Researcher: How does a binder grip a site made largely of loops, with exposed backbone, many charged side chains and only scattered hydrophobic ones? That is the problem posed by this DUF5615 domain-containing protein from Sphingomonas.

The target sequence is: MKLLADQNVHRRVVLRLRDAGYDVEFILETMPGRLDEQILARPDIGELVFITGDKGFGRWIFDLGLPRPLSILYSRLPQPDWADTADRLLRILEEGVAPGQMITITKDGERTKPFPLGASNG

The starting design, a 92-residue minibinder, is: MSEEDERRLQELKERLARLVRELVRDEGAYDRMMKIASDMAELVPPLSERGRELQRIKNAADQLFNAGVADEPDYELVESLAEEILERLENV

Modeller: It has to match polar groups while covering what nonpolar surface there is. The starting design uses helices 2 and 3 and the loop between them. All structures and effects here are computed, not measured by experiment. Each candidate is built on the best design so far and compared with it. Residues belong to the binder unless I assign them to the target.

Researcher: Should L47K be considered a gain-of-binding variant?

Modeller: No, it is predicted to lose binding. L47, in the connecting loop, rests against target W60, and so does lysine. A charged side chain is probably a poorer partner for that aromatic surface, and leucine stays.

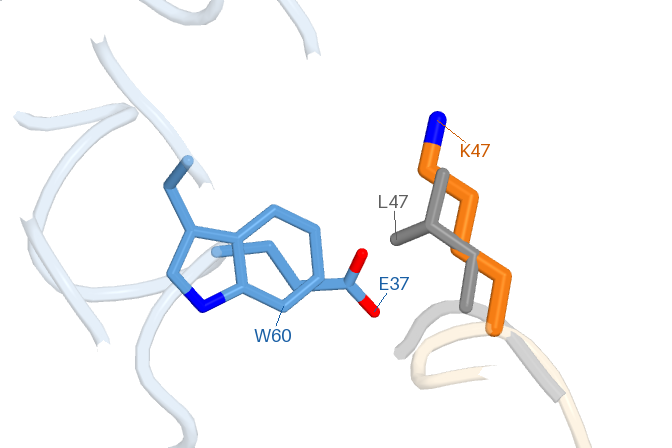
L47K beside target E37 and W60, with the old side chain gray, the new one orange and target residues blue. Each close-up shows one of several predicted models, with close polar atoms joined by dashes; only those that persist from model to model count as bonds in the text.

Researcher: Choose one label for Q63D: beneficial, detrimental, or neutral.

Modeller: Strongly detrimental in the prediction. Q63, on helix 3, only grazes target Q7, L28 and G33, and aspartate still brushes the first two. Such light contacts don't explain so large a loss, though a charge beside the target's leucine may be costly.

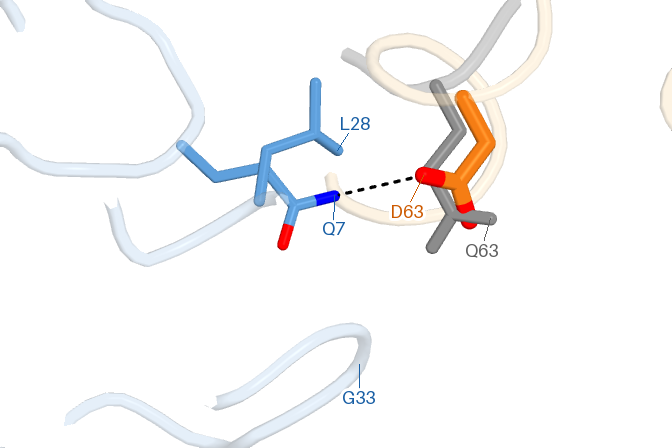
Q63D with target Q7, L28 and G33.

Researcher: Is binding preserved, improved, or reduced following L9F/D62S?

Modeller: Improved, as modelled, and both mutations carry forward. Position 9, on helix 1, has no lasting target contact either way. On helix 3, serine sits against target Q7 and N8 as aspartate does. Nearby, N66 gains hydrogen bonds to the backbone of target Q7 and V9, and Q63 meets target L28. A smaller, uncharged residue may let the helix settle closer, but neither mutation is tested alone.

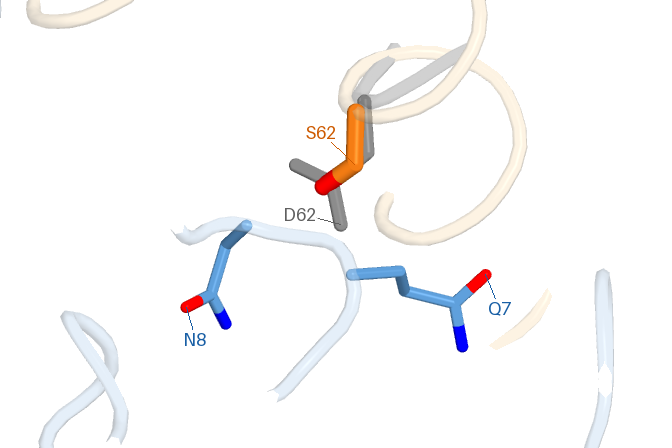
D62S with target Q7 and N8.

Researcher: Does R7E improve binding, or is it a liability?

Modeller: Neither; it is predicted to be neutral, and is not kept. This helix 1 position makes no sustained contact with either charge. S38 loses a hydrogen bond to target D54 at no apparent cost.

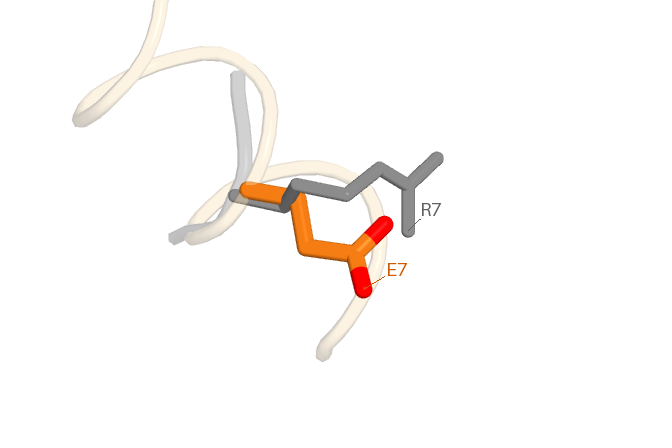
R7E, with no target residue near enough to draw.

Researcher: Categorise S62L/Q63W: affinity-enhancing, affinity-reducing, or affinity-neutral.

Modeller: Sharply affinity-reducing, by the computation. Leucine touches target Q7 but no longer N8, while tryptophan extends from target L28 to P32. N59 loses its packing against target Q7 and its hydrogen bond to the backbone of target R34. The added bulk may displace helix 3, though either mutation could be responsible.

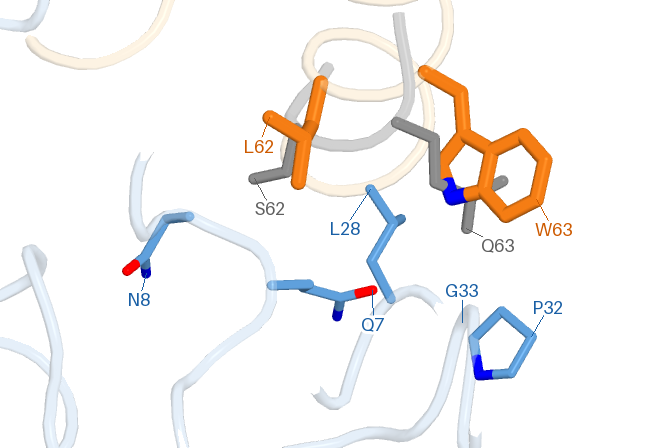
S62L/Q63W with target Q7, N8, L28, P32 and G33.

Researcher: Is binding diminished in the N66Y variant?

Modeller: Yes, predicted binding is greatly diminished. N66, on helix 3, hydrogen-bonds to the backbone of target Q7, V9 and R11. Tyrosine still lies against target L28, but keeps only the bond to target V9. An amide can both donate and accept hydrogen bonds within a small space, an arrangement the large ring probably cannot reproduce.

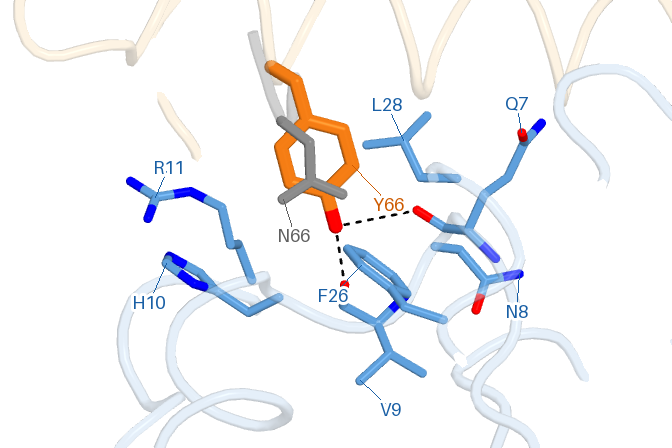
N66Y with target Q7, V9, R11 and L28.

Researcher: Would E27H/N66Y count as a gain-of-binding variant?

Modeller: No, it is expected to lose binding heavily. On helix 2, histidine turns a glancing contact with target Q79 and P80 into closer packing. Tyrosine here bonds to the backbone of target V9 and R11 but still misses target Q7, and S62 again loses target N8. The extra packing does not rescue the tyrosine.

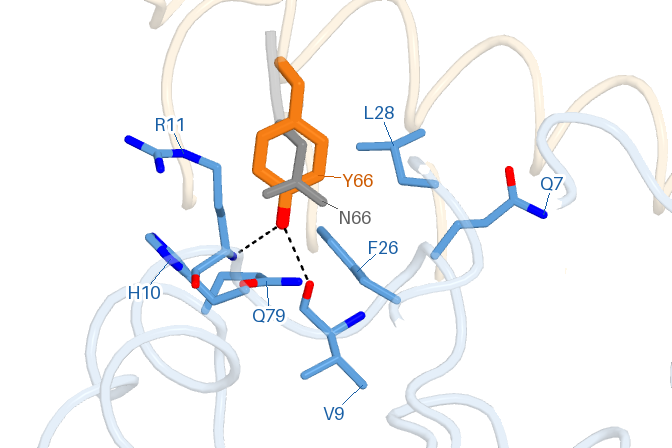
N66Y in the E27H/N66Y candidate, with target Q7, V9, H10, R11 and L28.

Researcher: Which label fits A41H/L47M: beneficial, detrimental, or neutral?

Modeller: Neutral in the model, so neither is adopted. Position 41, on helix 2, bonds to target R59 through its backbone, which histidine does too. Methionine keeps the contact with target W60 and adds target E37. Given the lysine result, this suggests position 47 prefers a hydrophobic side chain without requiring leucine.

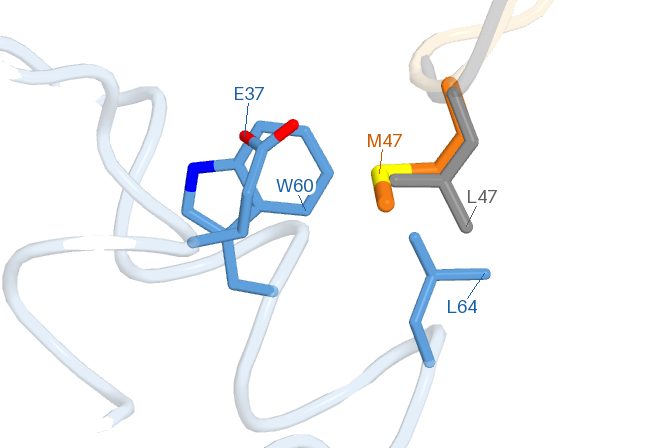
L47M with target E37, W60 and L64.

Researcher: Following N66L, is binding preserved, improved, or reduced?

Modeller: Much reduced, according to the prediction. Leucine still packs against target R11 and L28, but every hydrogen bond from this position disappears. Since leucine is close to asparagine in size, the likely problem is the missing polar group.

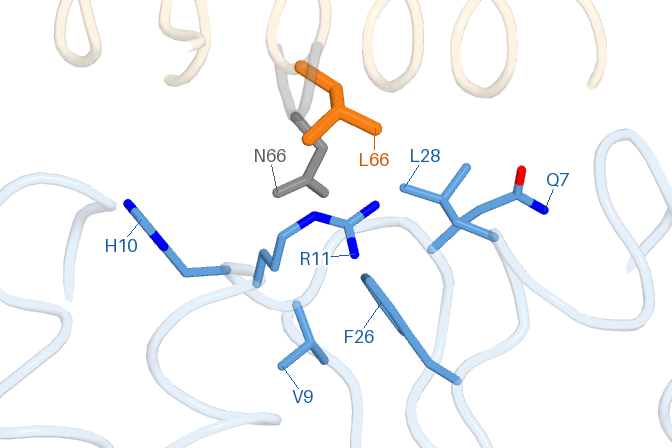
N66L with target Q7, V9, R11 and L28.

Researcher: Does K35E improve binding, or is it a liability?

Modeller: It improves predicted binding and joins the best design so far. Neither residue at this helix 2 position holds a steady contact in this comparison. However, D39 gains a salt bridge with target K55, and S38 trades its hydrogen bond to target D54 for packing against that lysine. Replacing a positive charge with a negative one plausibly makes this face more welcoming to target K55.

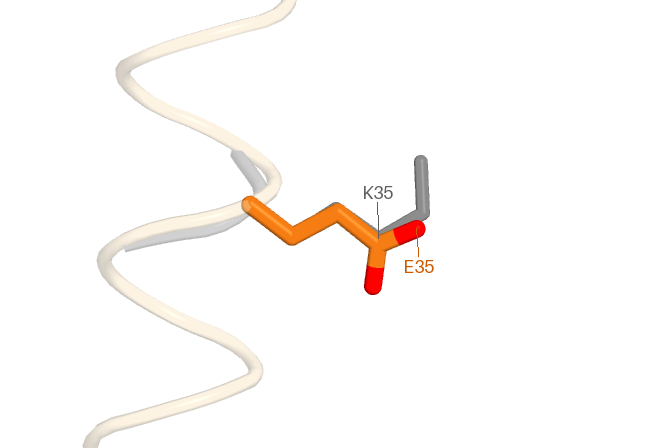
K35E, with no target residue close enough to show.

Researcher: Is R56N/S62N affinity-enhancing, affinity-reducing, or affinity-neutral?

Modeller: Affinity-reducing, as computed. Position 56, on helix 3, only skims target L35 before and after. N62 replaces serine's packing with a hydrogen bond to the backbone of target Q7, while N66 loses its bonds to target Q7 and V9. The two asparagines may compete for the same backbone, although R56N could also contribute.

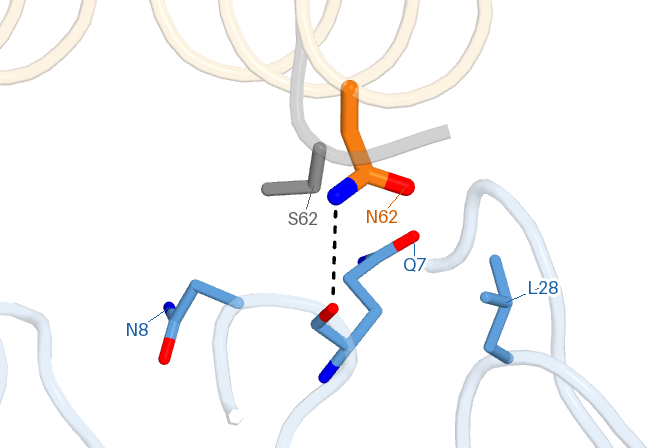
S62N with target Q7, N8 and L28.

Researcher: Is binding diminished with A41K/F65L?

Modeller: Yes, modelled binding is diminished. Lysine keeps the backbone hydrogen bond from position 41 to target R59, but may put like charges close together. F65, on helix 3, spans target H10 and Q79, whereas leucine reaches only the glutamine. Q55 also loses its hold on target D36. The added charge, the missing ring or both could account for the loss.

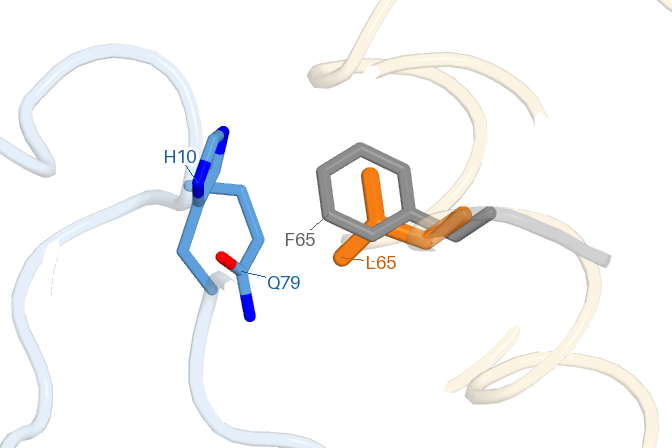
F65L with target H10 and Q79.

Researcher: Should D31E/K58D be considered a gain-of-binding variant?

Modeller: No, the predicted effect is neutral, and the pair is dropped. On helix 2, E31 keeps the hydrogen bond to the backbone of target Q79 but loses target P78. On helix 3, the salt bridge from K58 to target D54 becomes a close approach of like charges. That looks unfavorable, but new contacts may compensate: S38 bonds to target D54, and M34 meets target Q79.

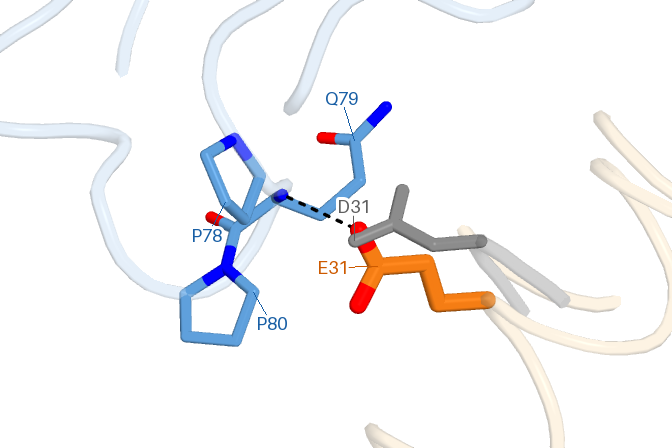
D31E with target P78, Q79 and P80.

Researcher: Choose a label for V24S/N66Q: beneficial, detrimental, or neutral.

Modeller: Beneficial in the prediction, making this the best design so far. Loop position 24 has no persistent target contact with either residue. Q66 keeps asparagine's hydrogen bonds to the backbone of target Q7, V9 and R11, along with its packing against target R11 and L28. That fits a need for an amide, but the contacts don't explain the gain or show which mutation supplies it.

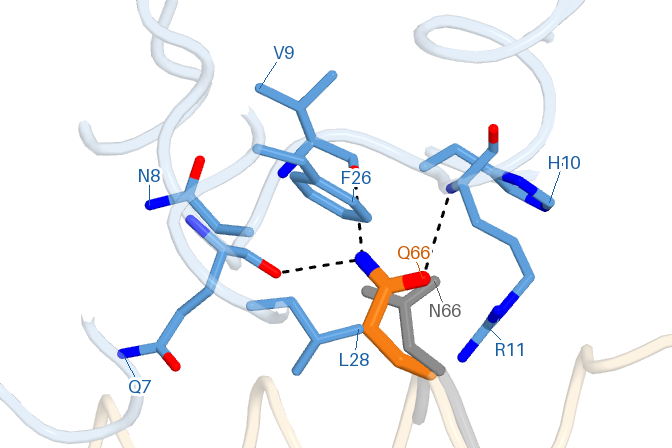
N66Q with target Q7, V9, R11 and L28.

Researcher: Is binding preserved, improved, or reduced following K58S/N59F?

Modeller: Preserved, as modelled, so the design stays as it is. Serine gives up the salt bridge to target D54. Next to it on helix 3, phenylalanine loses asparagine's hydrogen bonds to target Q7, G33 and R34, but extends its packing to target L28 and P32. The broader nonpolar contact may offset the polar losses.

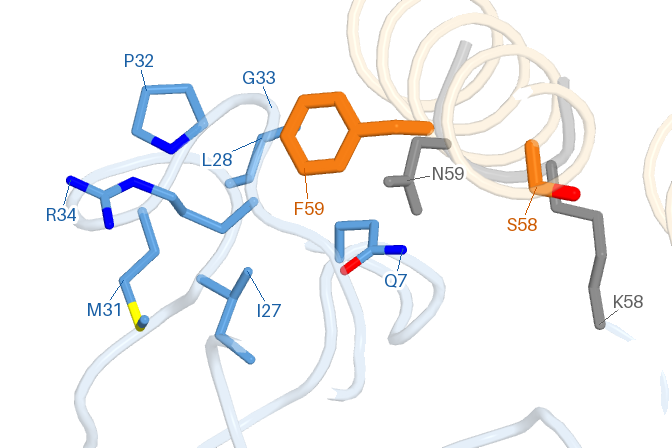
K58S/N59F with target Q7, L28, P32, G33 and R34.

Researcher: Does E27D/E35D improve binding, or is it a liability?

Modeller: Neither; the computed effect is neutral, and both glutamates stay. D27 touches target P80 just as E27 does. In the best design so far, E35 now forms a salt bridge with target K55, which the shorter aspartate hardly reaches. This suggests that charge at position 35 matters more than that particular bridge.

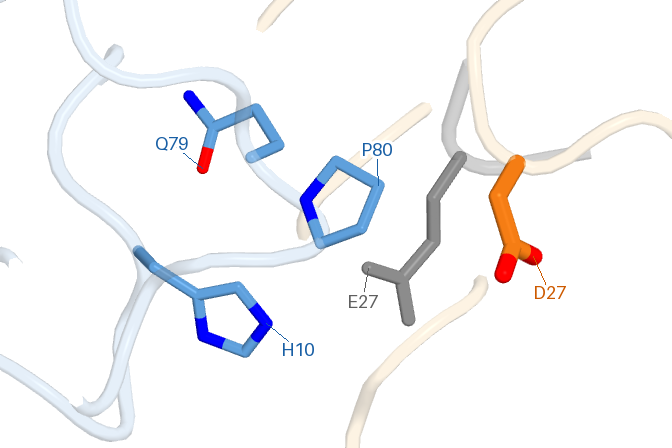
E27D with target H10, Q79 and P80.

Researcher: Categorise P46R/F65Y: affinity-enhancing, affinity-reducing, or affinity-neutral.

Modeller: Strongly affinity-reducing in the prediction. P46, in the connecting loop, nestles against target R59, W60 and L64, while arginine keeps only the tryptophan. L47 also loses target W60, and A41 its backbone bond to target R59. Tyrosine retains phenylalanine's contacts with target H10 and Q79. Losing the rigid proline therefore seems the likelier cause, though the mutations are not separated.

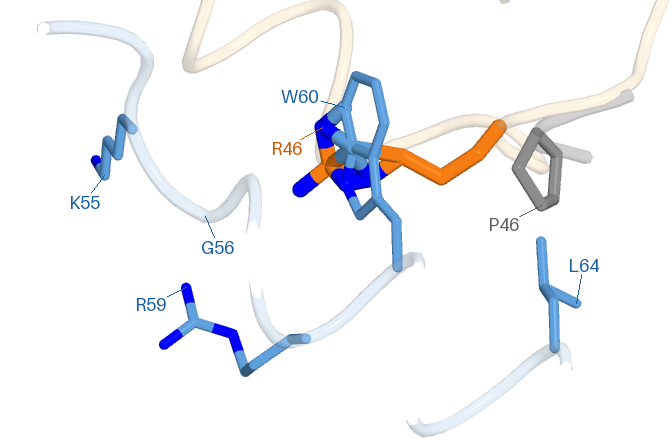
P46R with target R59, W60 and L64.

Researcher: Which design comes out best overall?

Modeller: The one carrying L9F/V24S/K35E/D62S/N66Q. It is predicted to bind far better than the start, with a confidently modelled interface.

Its sequence is: MSEEDERRFQELKERLARLVRELSRDEGAYDRMMEIASDMAELVPPLSERGRELQRIKNAASQLFQAGVADEPDYELVESLAEEILERLENV

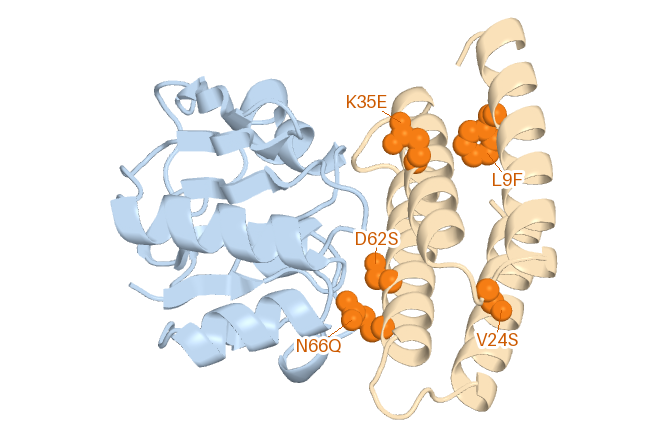
The whole final complex, with the target pale blue, the binder pale orange and side chains that differ from the start as orange spheres.

Researcher: What does this target want from a binder?

Modeller: On helix 3, the predictions favor an amide at 66 to pair with the backbone of target Q7, V9 and R11, with glutamine kept at 63. Paired mutations also point, less firmly, to a small, uncharged residue at 62 and phenylalanine at 65 across target H10 and Q79. In the connecting loop, the predictions favor proline at 46 and a hydrophobic residue at 47 against target W60 and L64. On helix 2, they favor an acidic residue at 35, near target K55. Positions 58 and 59 appear more adaptable than their polar contacts suggest.

The predictions argue against leucine or tyrosine at 66, aspartate at 63, combined bulk at 62 and 63, and positive charge in the loop facing target W60. Overall, they favor compact polar groups against the target's exposed backbone, nonpolar cover for its tryptophan patch, and negative charge near its lysine.